# Antibody recognition of a phage head-tail connector protein

A helical glutamate, hydrogen-bonded to the backbone of two consecutive antibody residues, marked the site studied on the phage head-tail connector protein from the Bacillus subtilis group. The site also included hydrophobic side chains, a lysine and an acidic loop.

Target sequence: MQSLVNVKTLIPIKKDDVSKDDILILLIKRAEETVLGYCNLDELKPGMLSIVEDIAIIYYRNRRVQNLKGQTKGSLSETYRDDLPPTIYKRLNRFRRLKMA

Starting antibody Fv: VH: EVQLVESGGGLVQPGGSLKLSCAASGFTFSDYYMNWVRQAPGKGLEWVARIDIKSYNYDTYYADSVKDRFTISRDDSKNTAYLQMNNLKTEDTAVYYCARSSPFFLGPLRYWGQGTLVTVSS VL: QTVVTQEPSLTVSPGGTVTLTCGSSTGAITAANTINWVQQKPGQAPRGLIGSISRRFSGTPARFSGSLLGGKAALTLSGVQPEDEAEYYCLLSSYSSNVFGGGTKLTVL

Predicted structure:
Amino acid sequence: MQSLVNVKTLIPIKKDDVSKDDILILLIKRAEETVLGYCNLDELKPGMLSIVEDIAIIYYRNRRVQNLKGQTKGSLSETYRDDLPPTIYKRLNRFRRLKMA
Amino acid sequence: EVQLVESGGGLVQPGGSLKLSCAASGFTFSDYYMNWVRQAPGKGLEWVARIDIKSYNYDTYYADSVKDRFTISRDDSKNTAYLQMNNLKTEDTAVYYCARSSPFFLGPLRYWGQGTLVTVSS
Amino acid sequence: QTVVTQEPSLTVSPGGTVTLTCGSSTGAITAANTINWVQQKPGQAPRGLIGSISRRFSGTPARFSGSLLGGKAALTLSGVQPEDEAEYYCLLSSYSSNVFGGGTKLTVL
């Protein structure tokens, strides 16, 4: 919930404009999953909160550039970029666990 | 390993007060939300309260059934959460669990303590 | 005053498949909702199984899967084992509150 408030502020979207809340929540959840996968963690660390928010904003802006409506299903997965800026990965690397054999 | 250990349960008369403690170890306590959840004998789980972290002003949230009677608090220097229960009623009889959560959507009530029994009876 | 509804009890044979559901009085459950599943075995403390509708925690057996089904959250157990006999709670979370369902008692016969 706090990440939704933060993401809306940074985009920006007005606090009382709830028209994008559902898609933003979905994108924040996808950002959390991306971070867990990249860092090989089963639990997010608190220092990752701003990174998750930044990733969600990147996902949102890529969606908006591609002129998608508010619906989010398989078509959105086809239009989202898997690549994130190198600076995101640099910030994540300090949290990353190496996989054990 | 994440461990949560509740204490302070016992027998108390209606109208009485009791303070529960939840001692935490195996993680950085100050980084996580803390919750109390209760279970009346033979009944389901009922969320009671949550306290947020310092960066979110230690904001507190309560179920309607306990609002104004219970106060959740934390001491980050002692890795301990507390539940002050005042004006206790027989319907407050339950096992009280503490559970950890976080500000993330994927940070729900994963880890729980063993519980402490509170009996409110004449 | 949100009410979260679960089947009170279900029975399944060992090796069988069962689906538990979780509905909300406020409307259909979607991917934007925060739904978690908690297991409580007899005489034990609860533990989290699944977060954010479908994410298994480390230590949750692969036979447990979470999904959306017809406007409800669903927990499906495939290849049920005797040790899965437990009470399963659905938890609907919001910014300011958490609401448990009534719990489903799963009996493995």

All structures were modelled, so every effect on binding is a prediction rather than a measurement. Antibody residues carry the prefix HC (heavy chain) or LC (light chain) and are numbered sequentially along each chain; unprefixed residues, including that glutamate, E32, belong to the target. Each trial was built on and compared with the reference, the best design up to that point.

## 1. HC D31E + G107N

HC D31, in CDR-H1, rested against P46, while HC G107, in CDR-H3, had no stable contact. The pair was a predicted gain for binding and became the reference. HC E31 stayed on P46, and HC N107 had no consistent partner. The benefit may have been indirect, as LC R55 gained a salt bridge to E33 and LC Y95 a hydrogen bond to Q2.

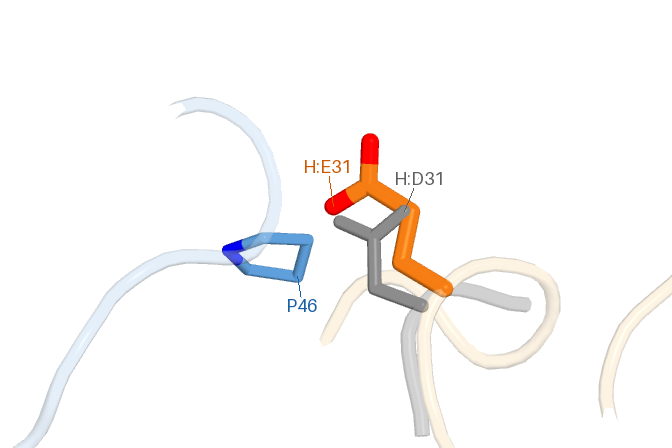
HC D31E beside P46, with the old side chain gray, the new one orange and the target blue. The close-ups each come from a single predicted structure, whose polar contacts are dashed; a bond that most other predictions lack is treated as absent in the text.

## 2. HC Y56Q + L106T + LC R55I

HC Y56 touched Q2, HC L106 lay against E32 and E33, and LC R55 engaged E33, L36 and the L41 backbone. After these mutations, predicted affinity held, and the reference was kept. HC T106 added a hydrogen bond to E32 and reached L36, perhaps offsetting the lost E33 salt bridge and weakened Q2 contacts.

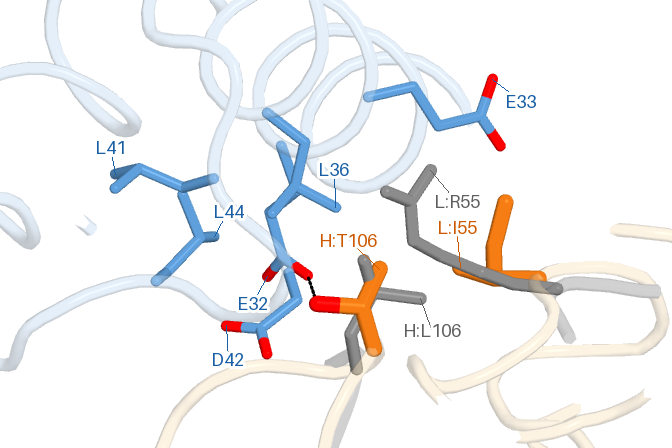
HC L106T + LC R55I with E32, E33, L36 and L41.

## 3. HC F105L + LC T34I

HC F105 contacted M1, I25, I28, K29 and E32, whereas LC T34 only grazed K29. Modelled engagement of the target intensified, and both mutations were carried forward. HC L105 kept M1, I25, I28 and its backbone bond to E32, and LC I34 joined it on M1. Aliphatic side chains may have suited this hydrophobic patch, although neither mutation was tested alone.

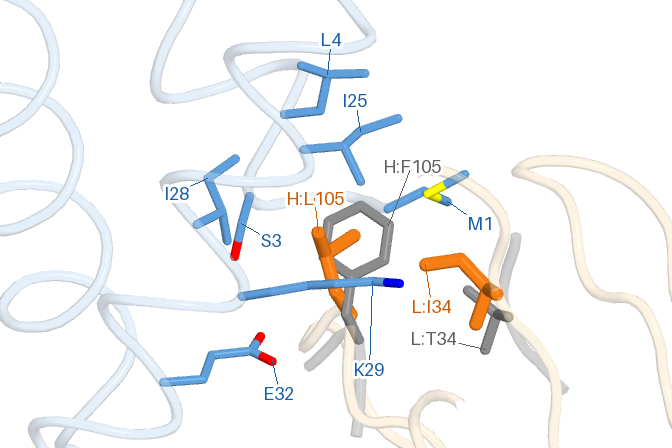
HC F105L + LC T34I with M1, I25, I28, K29 and E32.

## 4. HC F104H + LC A31W + Y95D

HC F104 sat among L44, K45, M48, L49 and V52, the LC A31 backbone bonded to K29, and LC Y95 met M1, Q2 and V5. The combination was a large predicted loss for binding. HC H104 bonded to the K45 backbone but missed V52, LC D95 held only M1, and LC W31 preserved the backbone bond. Reduced hydrophobic burial was a likely cause.

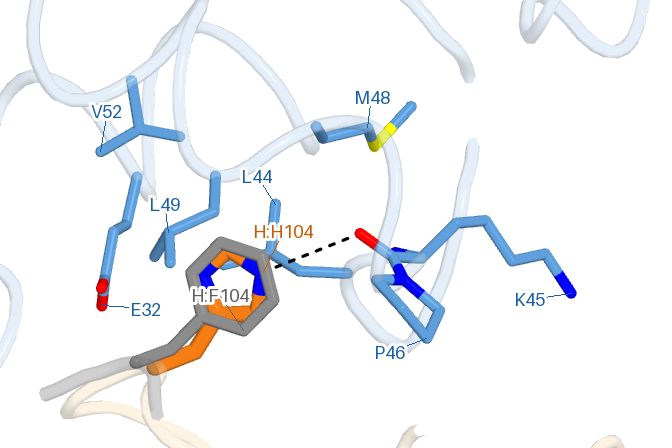
HC F104H among L44, K45, M48, L49 and V52.

## 5. HC F104V + LC I34Q + Y95V

HC F104 occupied the same hydrophobic pocket, while LC I34 and LC Y95 shared M1. As a result of the mutations, computed affinity decreased sharply. HC V104 reached only L44 and L49, LC Q34 left M1, and LC V95 lost Q2 and V5. Both the pocket and the target's N-terminus were probably covered too thinly.

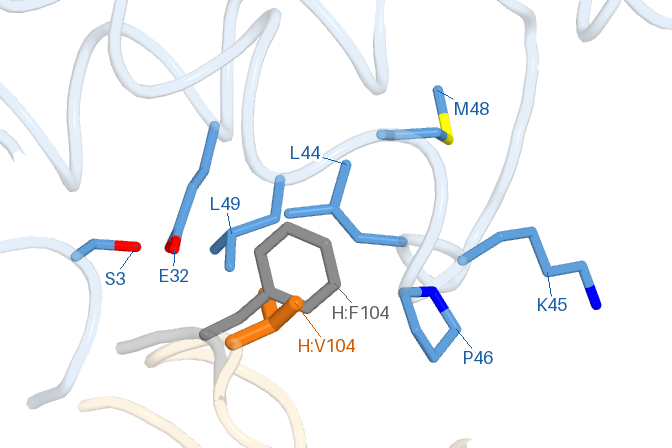
HC F104V facing L44, M48 and L49.

## 6. HC R110V + Y111N + LC S58Y

HC R110 formed salt bridges with D42 and E43, HC Y111 brushed E43, and the LC S58 backbone bonded to D42. Predicted engagement waned markedly. Neither new HC residue held the target, and LC Y58 lay against D42 without the hydrogen bond. The acidic loop had lost charged and polar partners, which plausibly explained the decline.

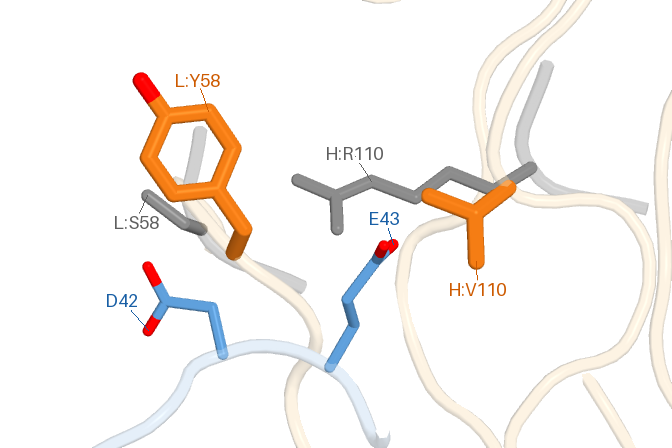
HC R110V + LC S58Y near D42 and E43.

## 7. HC P108G + L109F + LC I53D

HC P108 and HC L109 made no lasting contact, and LC I53 scarcely reached K29. The set was a computed gain for binding and became the reference. The new residues' contacts did not explain this: neither HC residue engaged the target, and LC D53 sat near the like-charged E33, whose salt bridge to LC R55 disappeared. CDR-H3 may have settled differently, since HC L105 exchanged I25 for packing against K29 and E32, and HC L106 gained E33.

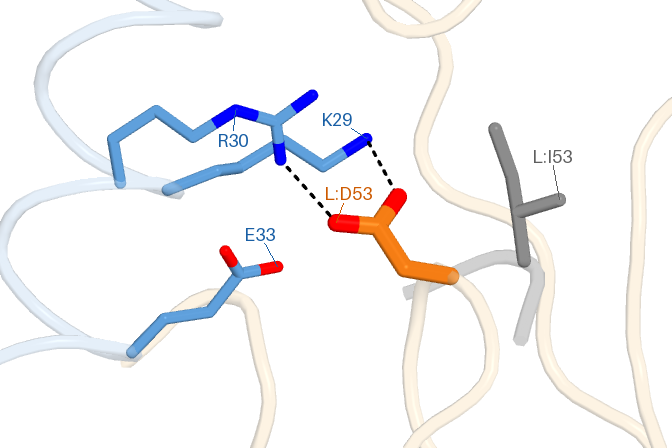
LC I53D alongside K29, R30 and E33.

## 8. HC R110Y + LC N33Y + R55T

HC R110 paired with D42 and E43, the LC N33 backbone bonded to K29, and LC R55 leaned on L36. With these mutations, predicted affinity fell steeply. LC Y33 kept its bond, but HC Y110 found no partner and LC T55 hardly reached L36. The missing salt bridges probably contributed.

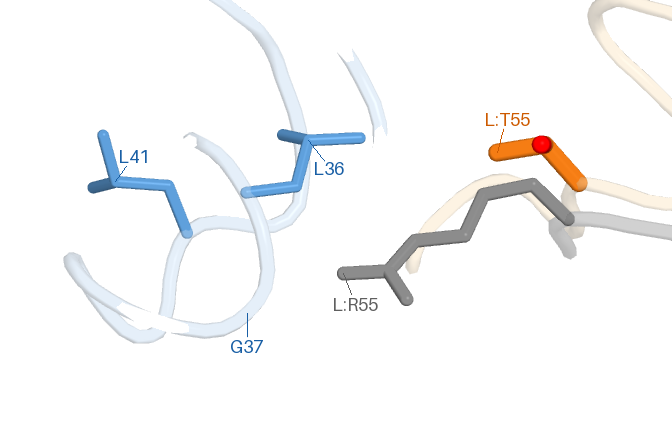
LC R55T near L36 and L41.

## 9. HC F104Y + L106K + N107R

HC F104 filled its pocket, HC L106 touched K29, E32 and E33, and HC N107 by now contacted E43 and L44. Computed engagement waned severely. The complex could not be modelled reliably, so no contacts were available to explain the loss.

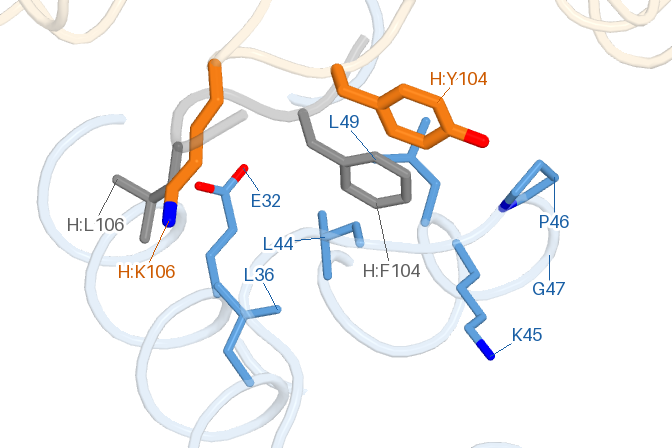
HC F104Y + L106K with E32, L36, L44 and L49.

## 10. HC L106H + LC A32Y

HC L106 lay along K29, E32 and E33, and LC A32 touched D22. The pair was a predicted loss for binding. LC Y32 added L26, while HC H106 kept its backbone bond to E32 but shifted toward L36 and D42. That shift may have disturbed HC N107, which lost E43 and its bond to the L44 backbone.

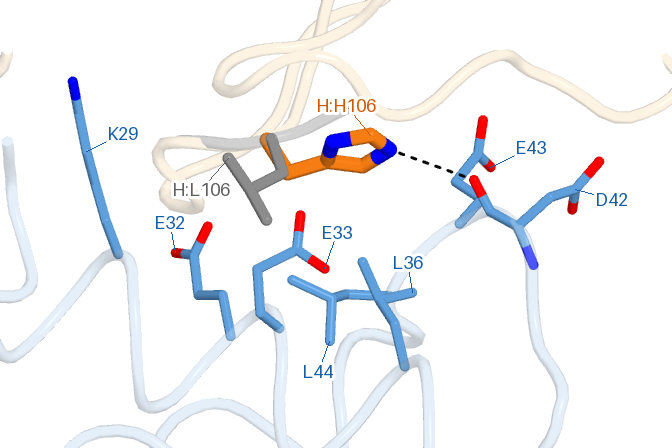
HC L106H among K29, E32, E33, L36 and D42.

## 11. HC L105R + LC R55A

HC L105 nestled against M1, I28, K29 and E32, and LC R55 against L36. As a result of the two mutations, modelled affinity decreased greatly. HC R105 touched I25 and E32 but gave up the other three, and LC A55 lost contact. A charge in this largely hydrophobic patch was probably costly, although its effect was not isolated.

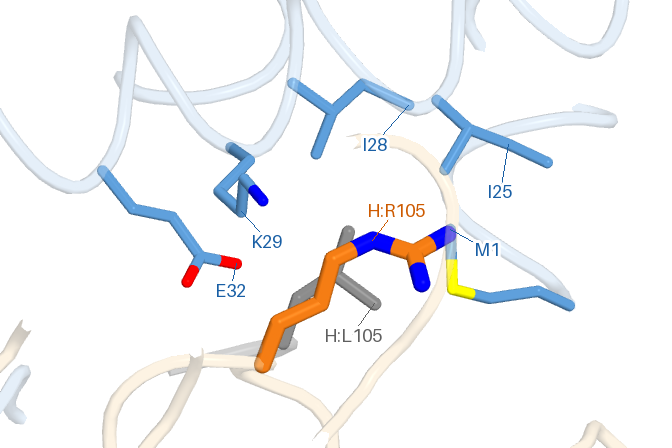
HC L105R with M1, I25, I28 and E32.

## 12. HC R100N + L106H + R110K

HC R100 paired with E43, HC R110 with both D42 and E43, and HC L106 lay beside E32. Predicted engagement dropped substantially. HC N100 lost contact, HC K110 bridged only E43, and HC N107 disengaged. New hydrogen bonds from HC H106 to E32 and E33 apparently could not compensate for a looser hold on the acidic loop.

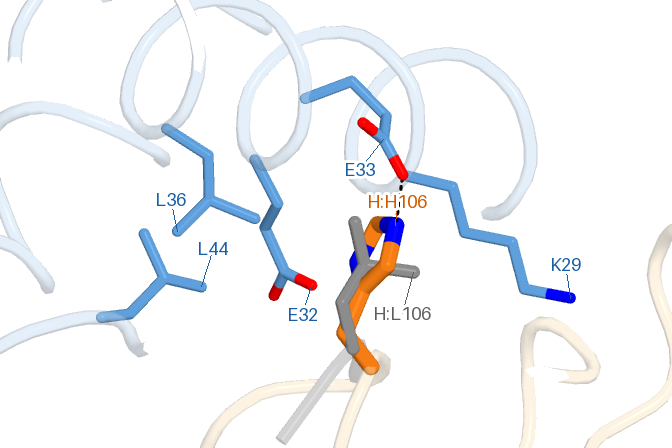
HC L106H beside K29, E32 and E33.

## 13. HC P103W + L106V

HC P103 touched L49, and HC L106 spanned K29, E32 and E33. The mutations were a large computed loss for binding. HC W103 stayed on L49, while HC V106 traded K29 and E33 for L36 and L44. HC L105 lost I28 and HC N107 its packing against L44, suggesting a distorted loop.

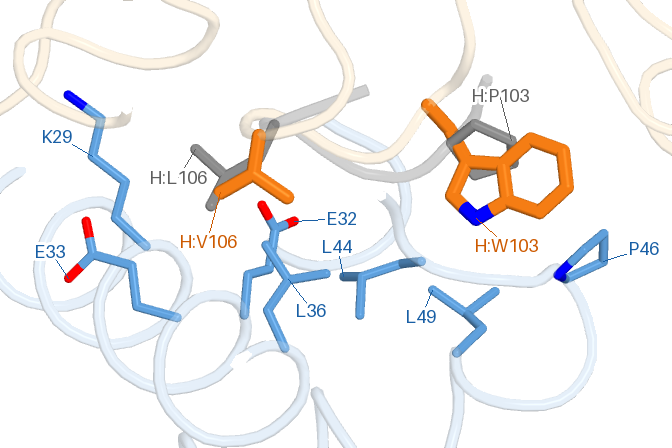
HC P103W + L106V with E32, L36, L44 and L49.

## 14. HC L105I + LC R56K

HC L105 contacted M1, I28, K29 and E32, whereas LC R56 had no regular partner. Following these mutations, predicted affinity held, and the reference stood. HC I105 retained the first three contacts and the backbone bond to E32, and LC K56 remained uninvolved. The patch seemed to accept either aliphatic isomer.

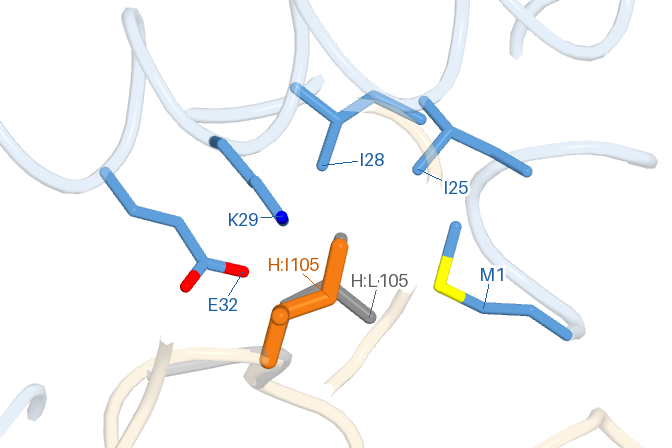
HC L105I against M1, I28, K29 and E32.

## 15. HC Y56D + F104L + L105I

HC Y56 rested on Q2, HC F104 in its pocket, and HC L105 on the patch around M1 and I28. Modelled engagement waned. HC D56 kept Q2, but HC L104 lost K45 and M48, and HC I105 lost M1 and I28. Because HC L105I had been tolerated, the smaller pocket residue or the new aspartate was the likelier cause.

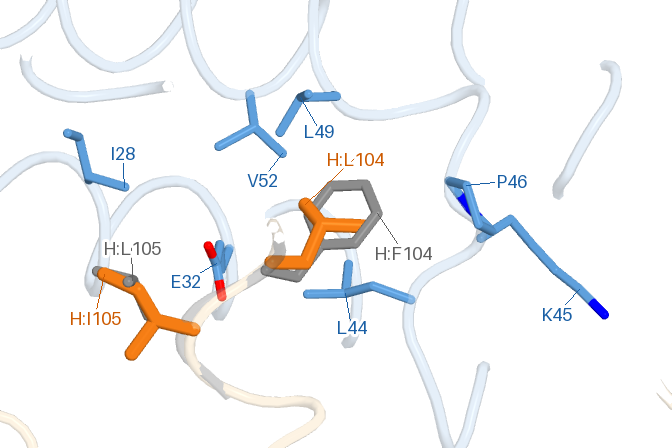
HC F104L + L105I with I28, E32, L44, L49 and V52.

## 16. HC L105K + L106R

Together, HC L105 and HC L106 covered M1, I28, K29, E32 and E33. Replacing them was a large predicted loss for binding. No dependable binding geometry emerged, leaving the cause uncertain, but nearby glutamates apparently did not make two cations a substitute for hydrophobic packing.

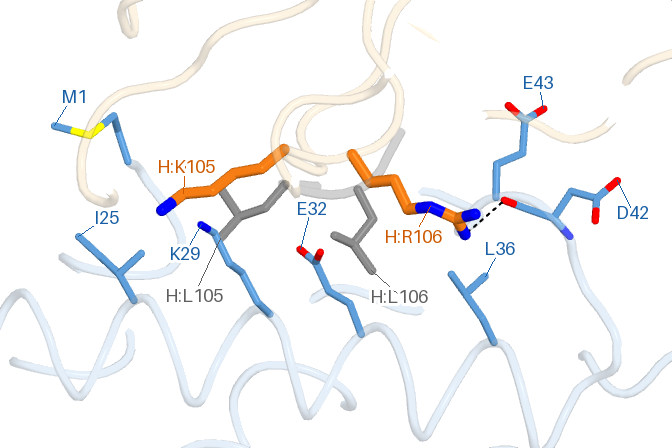
HC L105K + L106R with M1, K29, E32 and L36.

## 17. HC F104Y + N107Y

HC F104 reached V52 in the pocket, and HC N107 touched E43 and bonded to the L44 backbone. With both tyrosines, computed affinity decreased sharply. HC Y104 bonded to the backbones of K45, M48 and L49 but lost V52, HC Y107 disengaged, and HC R110 lost D42. The hydroxyl may have suited the pocket poorly, though the losses along the acidic loop could equally have been responsible.

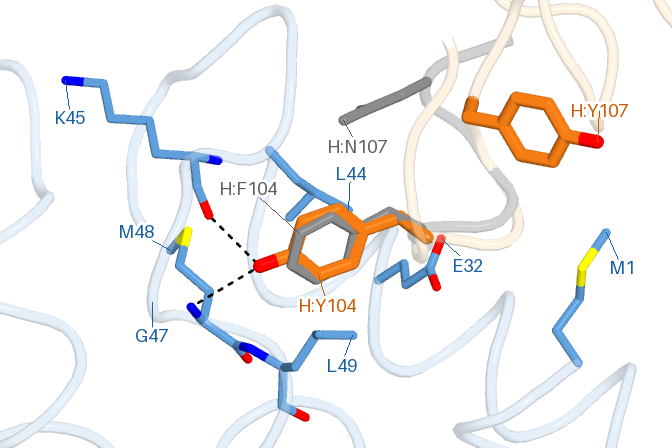
HC F104Y + N107Y near L44, K45, M48 and L49.

## 18. HC R110D + LC Y95K

HC R110 bridged D42 and E43, and LC Y95 lay on M1. Predicted engagement weakened. HC D110 made no stable contact, HC R100 also lost its salt bridge to E43, and LC K95 moved to V5. Reversing the charge opposite the acidic loop probably contributed.

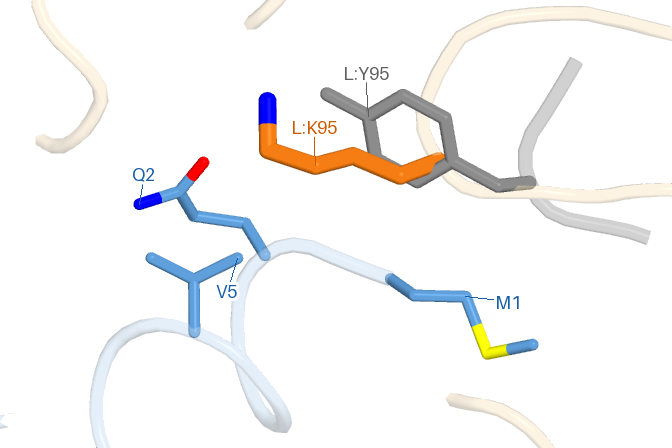
LC Y95K beside M1, Q2 and V5.

## The resulting design and the target's preferences

The best design arose in trial 7 and combined HC D31E + F105L + G107N + P108G + L109F with LC T34I + I53D. Its predicted binding was far better than that of the starting antibody.

Final sequence: VH: EVQLVESGGGLVQPGGSLKLSCAASGFTFSEYYMNWVRQAPGKGLEWVARIDIKSYNYDTYYADSVKDRFTISRDDSKNTAYLQMNNLKTEDTAVYYCARSSPFLLNGFRYWGQGTLVTVSS VL: QTVVTQEPSLTVSPGGTVTLTCGSSTGAITAANIINWVQQKPGQAPRGLIGSDSRRFSGTPARFSGSLLGGKAALTLSGVQPEDEAEYYCLLSSYSSNVFGGGTKLTVL

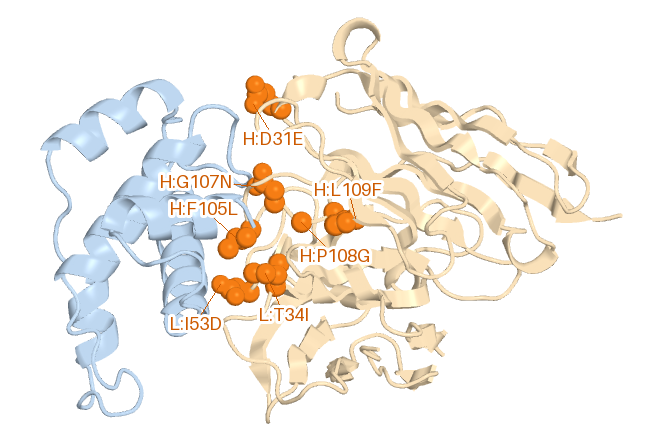
The final complex, with the target pale blue, the antibody pale orange and the mutated side chains as orange spheres.

The predictions favored an interface carried by CDR-H3, although grouped mutations made each positional preference an inference. HC 104 did best as phenylalanine, filling the pocket of L44, M48, L49 and V52. HC 105 suited leucine or isoleucine against M1 and I28, with LC I34 alongside. HC 106 suited leucine and tolerated threonine, and the backbones of HC 105 and HC 106 bonded to E32.

At the acidic loop, the models favored arginines at HC 100 and HC 110, supported by asparagine at HC 107. The light chain added backbone bonds to K29 and placed LC Y95 on M1. The predictions argued against smaller or more polar residues at HC 104, positive charges at HC 105 or HC 106, and replacing HC R110, which even lysine only partly mimicked. Extra hydrogen bonds did not rescue variants that gave up pocket packing or salt bridges to the acidic loop.